Biochemist: The target is a PH domain-containing protein from Butyrivibrio, possibly just one domain of it: MKCVMLNGEHLNNWIRNIDSIISSILTELNIDSTEKHICDKKIEYVLMKGEMAISISYTLDKAYDFMVVDANSEKIVYSNTEFGVEPLELSGLINRDMIKIRNEKPYK

The starting design is a 64-residue minibinder: VSRPRSERRRRARLLFMVFKEKRPFGGFSRLSPEEIEAILEVLRPSVSPEDYEELREILERLAQ

Backbone model:
Amino acid sequence: MKCVMLNGEHLNNWIRNIDSIISSILTELNIDSTEKHICDKKIEYVLMKGEMAISISYTLDKAYDFMVVDANSEKIVYSNTEFGVEPLELSGLINRDMIKIRNEKPYK
Amino acid sequence: VSRPRSERRRRARLLFMVFKEKRPFGGFSRLSPEEIEAILEVLRPSVSPEDYEELREILERLAQ
């Protein structure tokens, strides 16, 4: 897939800021390899975690989307879409959505 | 169906492209032949001919 690279100081600053935030939380979650797509005011990360394919996207107009597909059945198994999301909320949302798709939680 | 890791990620990207054009989550998605062609026309400029044919296969399977 090819996306037209947008030119502009404000958009470039936005991309750099969002990429920094999302890359940081993904690194904390031990996700090292993602495919990143930047297209017209949206940044999207596609990654594999075990049998799940995960798409995380965020737009300049503050729409957050988290979608999970089971790679074997090819069906959506989880989705969370939120509007009015500020950049600082992204780490928390990504962490919560990643936790929700795990079946393994340690008991105290 | 076993795929190399890079092919699994590529397939997932195509699935996300499809699901973002038509979100079937929630149990109401049935794709008519007309809807399939409409989605494919939207996606055609964004993909190679090989990916286009794979998108068609995905959509036809989902319509069943």

Where does it sit?

Structural biologist: Its first helix lies across the target's strands, over Val46, Ala53, Met67 and Val69, with acidic Glu44, Asp65 and Glu74 nearby. Every structure and binding effect here is a computed prediction, not a measurement. The residues we mutate are the binder's; their contact partners are the target's.

Biochemist: Ser46 and Leu62 make no steady target contact. After Ser46→Arg and Leu62→Val, how well does it bind?

Structural biologist: Probably better, so this mutant becomes the parent sequence. Neither new residue contacts the target steadily, so the interface offers no explanation.

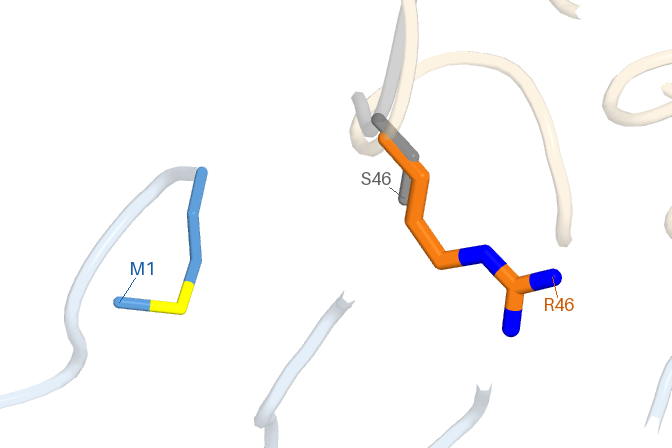
Ser46→Arg with target Met1; old side chains are gray, new ones orange and target residues blue. The close-ups each come from a single predicted structure, whose polar contacts are dashed; the discussion ignores those that don't recur across predictions.

Biochemist: Phe16 covers Val46, Ala53, Met67 and Val69, Lys20 pairs with Glu44 and Asp65, and Arg23 with Asp65. What's your estimate for Phe16→Trp, Lys20→Gln and Arg23→Asn?

Structural biologist: Much weaker binding, by this estimate, with no reliable placement of the binder. Tryptophan may be too bulky, and neutral amides cannot form those salt bridges.

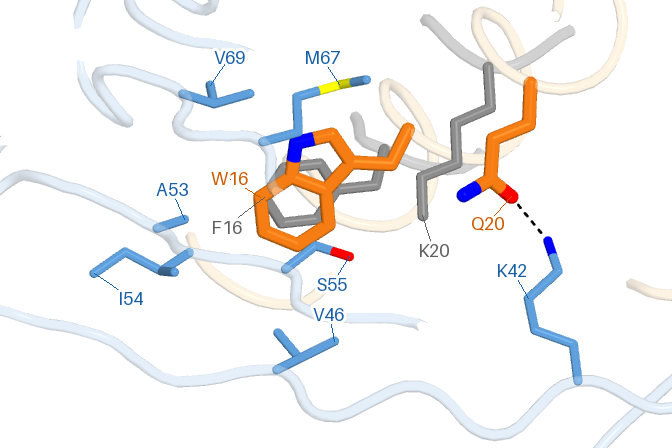
Phe16→Trp and Lys20→Gln with target Lys42, Val46, Met67 and Val69.

Biochemist: Arg9 hydrogen-bonds to Ser33 and lies against Glu35, Val46 and Met48, Ala12 grazes Met48 and Ala53, and Arg23 pairs with Asp65. Would you keep Arg9→Gln, Ala12→Leu and Arg23→Gln?

Structural biologist: Drop them; predicted binding suffers badly. Gln9 retains only Glu35, and Gln23 trades the salt bridge for a hydrogen bond to Ser79. Leu12 presses on Met48 and Ala53, perhaps crowding them.

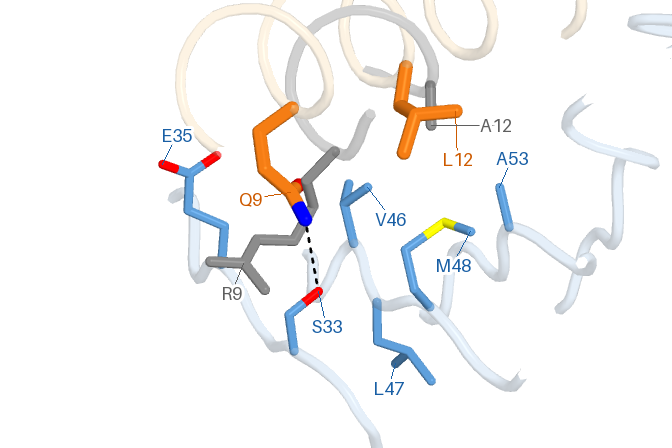
Arg9→Gln and Ala12→Leu with target Glu35, Met48 and Ala53.

Biochemist: Phe19 rests on Met67, Val69 and Ile76, with Arg9 and Phe16 as before. How does it bind after Arg9→Leu, Phe16→Ile and Phe19→His?

Structural biologist: Probably better, and all three carry forward. Leu9 meets Glu35, Val46 and Leu47, while Ile16 covers Ala53, Ser55, Met67 and Val69. His19 keeps phenylalanine's partners and adds a hydrogen bond to the Glu74 backbone. Ala12 and Leu15 gain packing too, suggesting the smaller side chains let the helix settle closer.

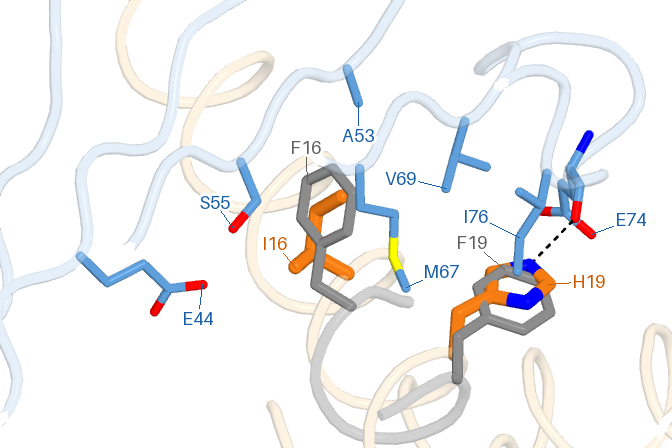
Phe16→Ile and Phe19→His with target Met67, Val69, Glu74 and Ile76.

Biochemist: Arg5 skims Asp32 and Ser33, Ala12 sits on Met48 and Ala53, and Arg61 pairs with Glu74. Do Arg5→Tyr, Ala12→Phe and Arg61→Asn strengthen, weaken or preserve binding?

Structural biologist: They weaken it greatly, by this estimate. Tyr5 reaches Met48 and Phe12 adds Ala71, but Asn61 loses the salt bridge. A ring at position 12 may also prop the helix away from the strands.

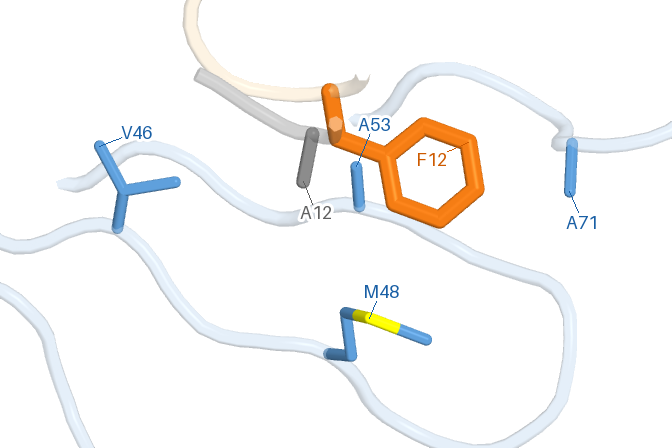
Ala12→Phe with target Val46, Met48, Ala53 and Ala71.

Biochemist: Arg8 bonds to Gly50's backbone and Glu51, Arg13 leans on His37, and Ala12 is unchanged. Keep or drop Arg8→Lys, Ala12→Leu and Arg13→Trp?

Structural biologist: Drop them; predicted binding falls. Leu12 adds Ala71, and Trp13 adds Val46 and a hydrogen bond to Glu44. Lys8, however, only rests against Met48, so arginine's polar bonds may be missed.

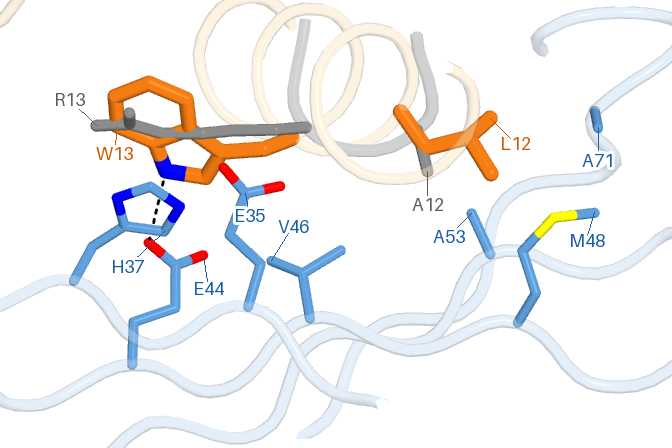
Ala12→Leu and Arg13→Trp with target His37, Glu44, Met48 and Ala71.

Biochemist: Arg5 still skims Asp32 and Ser33; Leu55 and Glu57 have no steady partners. How does it bind after Arg5→Ser, Leu55→Ala and Glu57→Ala?

Structural biologist: Probably better, making this the parent sequence. None of the three holds a target contact, but Pro4 now settles against Ser33 and Met48, and Arg11 hydrogen-bonds to Ala71's backbone. The benefit may be indirect.

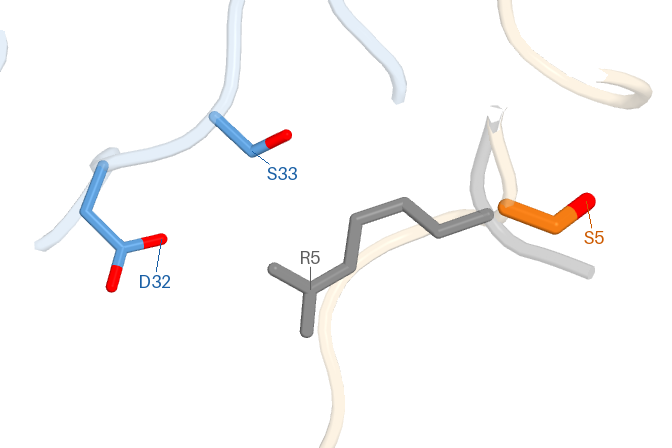
Arg5→Ser with target Asp32 and Ser33.

Biochemist: Arg3 touches Ser33, Ile16 covers Ala53, Ser55, Met67 and Val69, and Arg23 pairs with Asp65. Your estimate for Arg3→His, Ile16→Tyr and Arg23→Lys?

Structural biologist: Weaker binding, by this estimate. His3 disengages, and Lys23 bonds to Ser79 instead. Tyr16 leaves Ala53 and Val69 for Glu44, suggesting its long, polar-tipped ring fits that hydrophobic patch poorly.

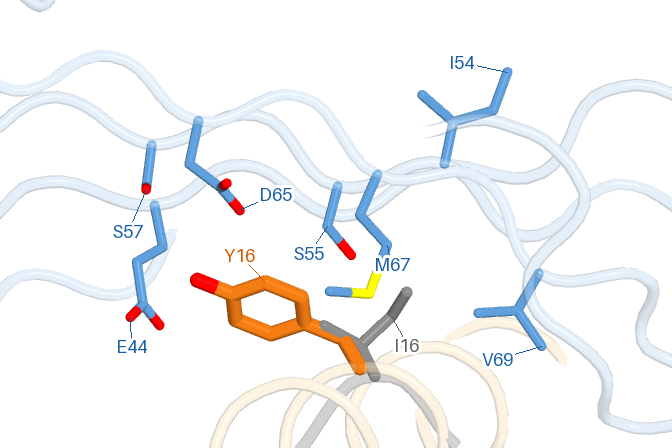
Ile16→Tyr with target Glu44, Ser55, Met67 and Val69.

Biochemist: Leu9 lies against Glu35 and Leu47, Ala12 against Met48 and Ala53, and Arg13 against His37. Would you keep Leu9→Ala, Ala12→Thr and Arg13→Tyr?

Structural biologist: No; predicted binding drops sharply. Tyr13 adds Val46 and Thr12 keeps alanine's partners, but Ala9 loses Leu47 and Pro4 comes away. Every mutant enlarging Ala12 has fared worse, which hints at tight space, though it never changes alone.

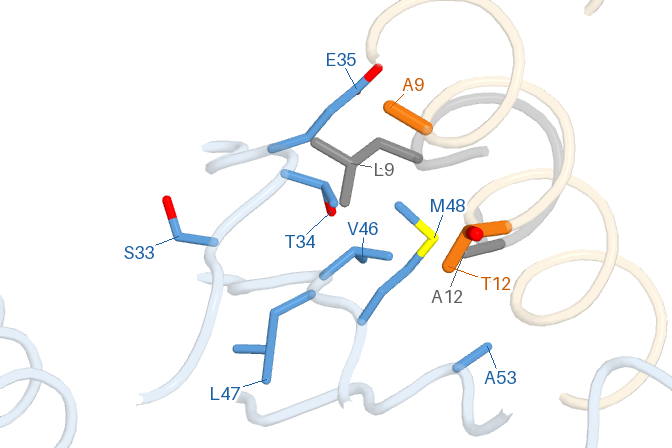
Ala12→Thr and Leu9→Ala with target Glu35, Leu47, Met48 and Ala53.

Biochemist: Arg3 touches Ser33, Pro4 touches Ser33 and Met48, and Arg11 bonds to Ala71 and Glu74. How does it bind after Arg3→Gln, Pro4→Leu and Arg11→Gln?

Structural biologist: Probably less well. Both loop positions let go, and Gln11 merely brushes Ala71. Losing the positive charge beside Glu74 plausibly contributes.

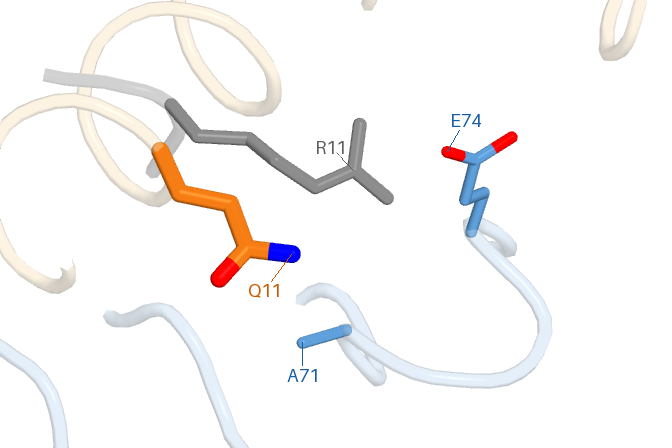
Arg11→Gln with target Ala71 and Glu74.

Biochemist: Pro4 has those same partners, and His19 bonds to Glu74's backbone while covering Met67, Val69 and Ile76. What do Pro4→Ala and His19→Phe do?

Structural biologist: They weaken binding, by this estimate. Ala4 detaches, and Phe19 contacts Val69, Glu74 and Ile76 but has no ring nitrogen to donate the hydrogen bond. Either loss could matter.

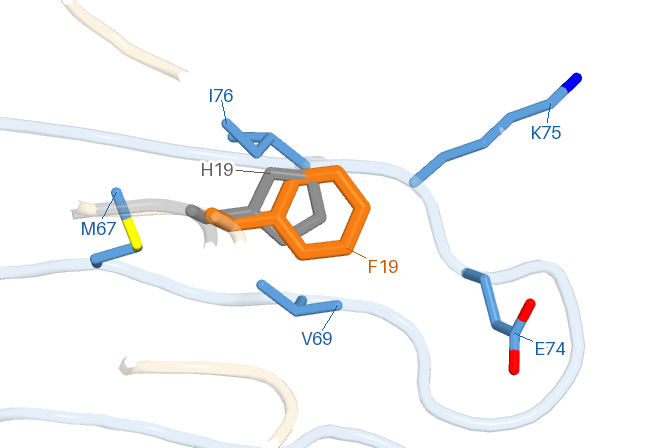
His19→Phe with target Met67, Val69, Glu74 and Ile76.

Biochemist: Arg13 leans on His37, and Ile58 grazes Glu74. Keep or drop Arg13→Asn and Ile58→Tyr?

Structural biologist: Drop them; predicted binding suffers heavily. Yet Asn13 hydrogen-bonds to His37 and Tyr58 to Glu74's backbone, so the contacts don't account for it.

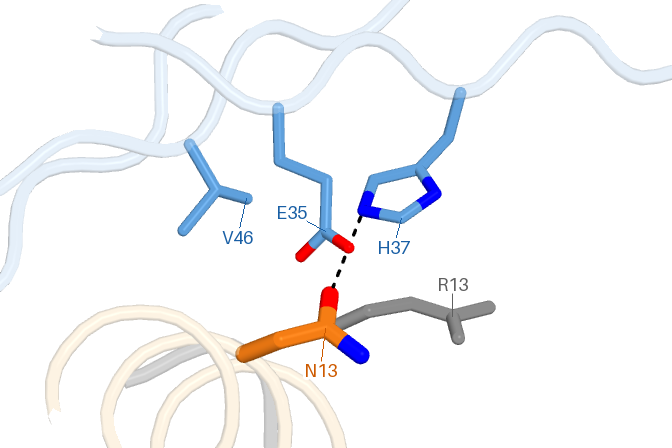
Arg13→Asn with target Glu35, His37 and Val46.

Biochemist: Lys22 and Pro45 have no steady target partners. How does it bind after Lys22→Met and Pro45→Ala?

Structural biologist: Probably about as well as before. Both positions stay off the interface, and the parent sequence stands.

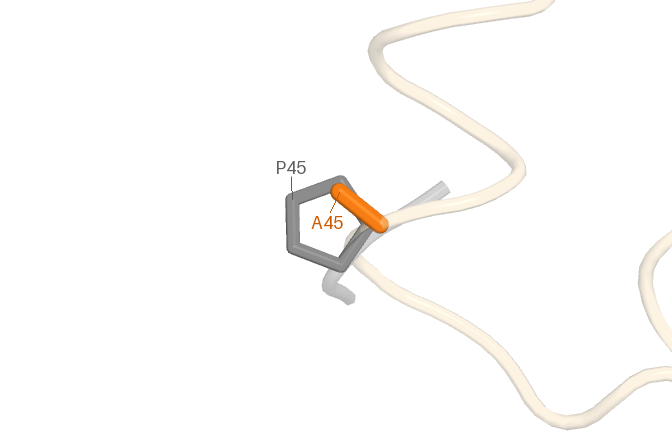
Pro45→Ala, with no target residue near enough to draw.

Biochemist: Arg11 bonds to Ala71 and Glu74, Ile16 covers its hydrophobic patch, and Val62 now touches Glu74. Your estimate for Arg11→Lys, Ile16→Asn and Val62→Arg?

Structural biologist: Weaker binding, by this estimate. Lys11 keeps the salt bridge but loses the backbone bond. Asn16 bonds to Ala53's backbone yet gives up Val69, and Arg62 approaches Lys75, where like charges may repel.

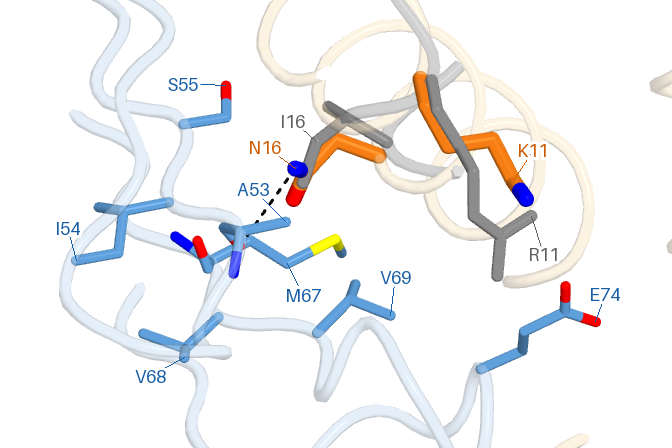
Ile16→Asn and Arg11→Lys with target Ala53, Met67, Val69 and Glu74.

Biochemist: Leu9 lies against Glu35 and Leu47, and His19 has its Glu74 backbone bond. Would you keep Leu9→Tyr and His19→Met?

Structural biologist: No; predicted binding is far worse. Tyr9 bonds to Ser33 and spreads as far as Val46 and Met48, but Met19 lacks the hydrogen bond, and Pro4, Arg11 and Ala12 each lose a contact. The tyrosine may shift the helix.

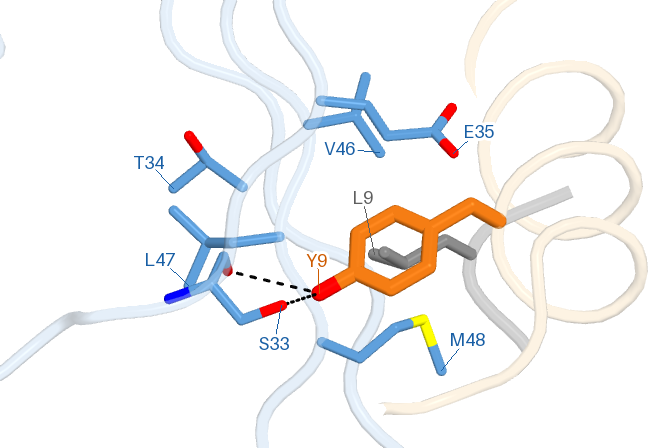
Leu9→Tyr with target Ser33, Glu35, Leu47 and Met48.

Biochemist: Leu9 is as before, Ile58 grazes Glu74, and Arg61 pairs with it. How does it bind after Leu9→Ser, Ile58→Gln and Arg61→Asn?

Structural biologist: Probably much less well. Ser9 only brushes Met48, and the other two lose the target. Giving up both leucine's packing and a salt bridge is a likely cause.

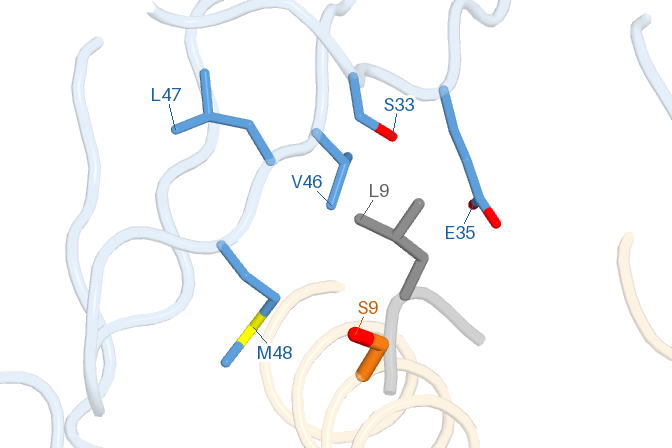
Leu9→Ser with target Glu35, Leu47 and Met48.

Biochemist: Leu15 rests on Val69, Ala71 and Glu74, and Arg23 pairs with Asp65. What about Leu15→Tyr and Arg23→Pro?

Structural biologist: Much weaker binding, by this estimate. Tyr15 keeps the same partners, but Pro23 loses Asp65 and, lacking a backbone NH, may distort the helix's end.

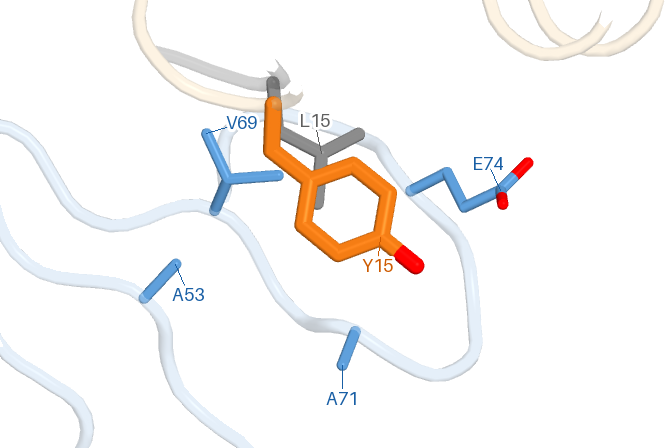
Leu15→Tyr with target Ala53, Val69, Ala71 and Glu74.

Biochemist: Which design comes out best?

Structural biologist: The one carrying Arg5→Ser, Arg9→Leu, Phe16→Ile, Phe19→His, Ser46→Arg, Leu55→Ala, Glu57→Ala and Leu62→Val. It has a confidently modelled interface and is predicted to bind far better than the start: VSRPSSERLRRARLLIMVHKEKRPFGGFSRLSPEEIEAILEVLRPRVSPEDYEEARAILERVAQ

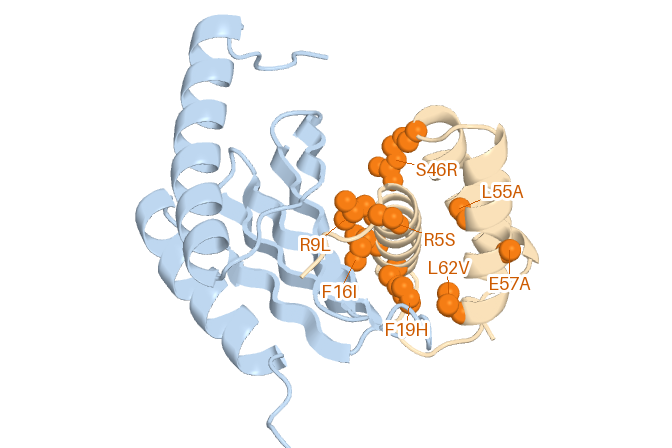
The final complex, with the target pale blue, the binder pale orange and changed side chains as orange spheres.

Biochemist: So what does this target want?

Structural biologist: The predictions favor compact hydrophobic side chains along the first helix: Leu9 against Leu47, small Ala12 over Met48 and Ala53, and Leu15 and Ile16 around Val69. His19 adds a backbone hydrogen bond to its packing, and Pro4 rests on Met48.

Around that core, they favor positive charges facing the target's acids: Arg8 at Glu51, Arg11 and Arg61 at Glu74, Lys20 at Glu44 and Asp65, and Arg23 at Asp65. Arg13 is best left beside His37.

They argue against enlarging position 12, putting tryptophan, tyrosine or asparagine at 16, shrinking Leu9, or removing those salt bridges. Because the mutations come in groups, each preference is an inference, and extra contacts alone don't ensure better predicted binding.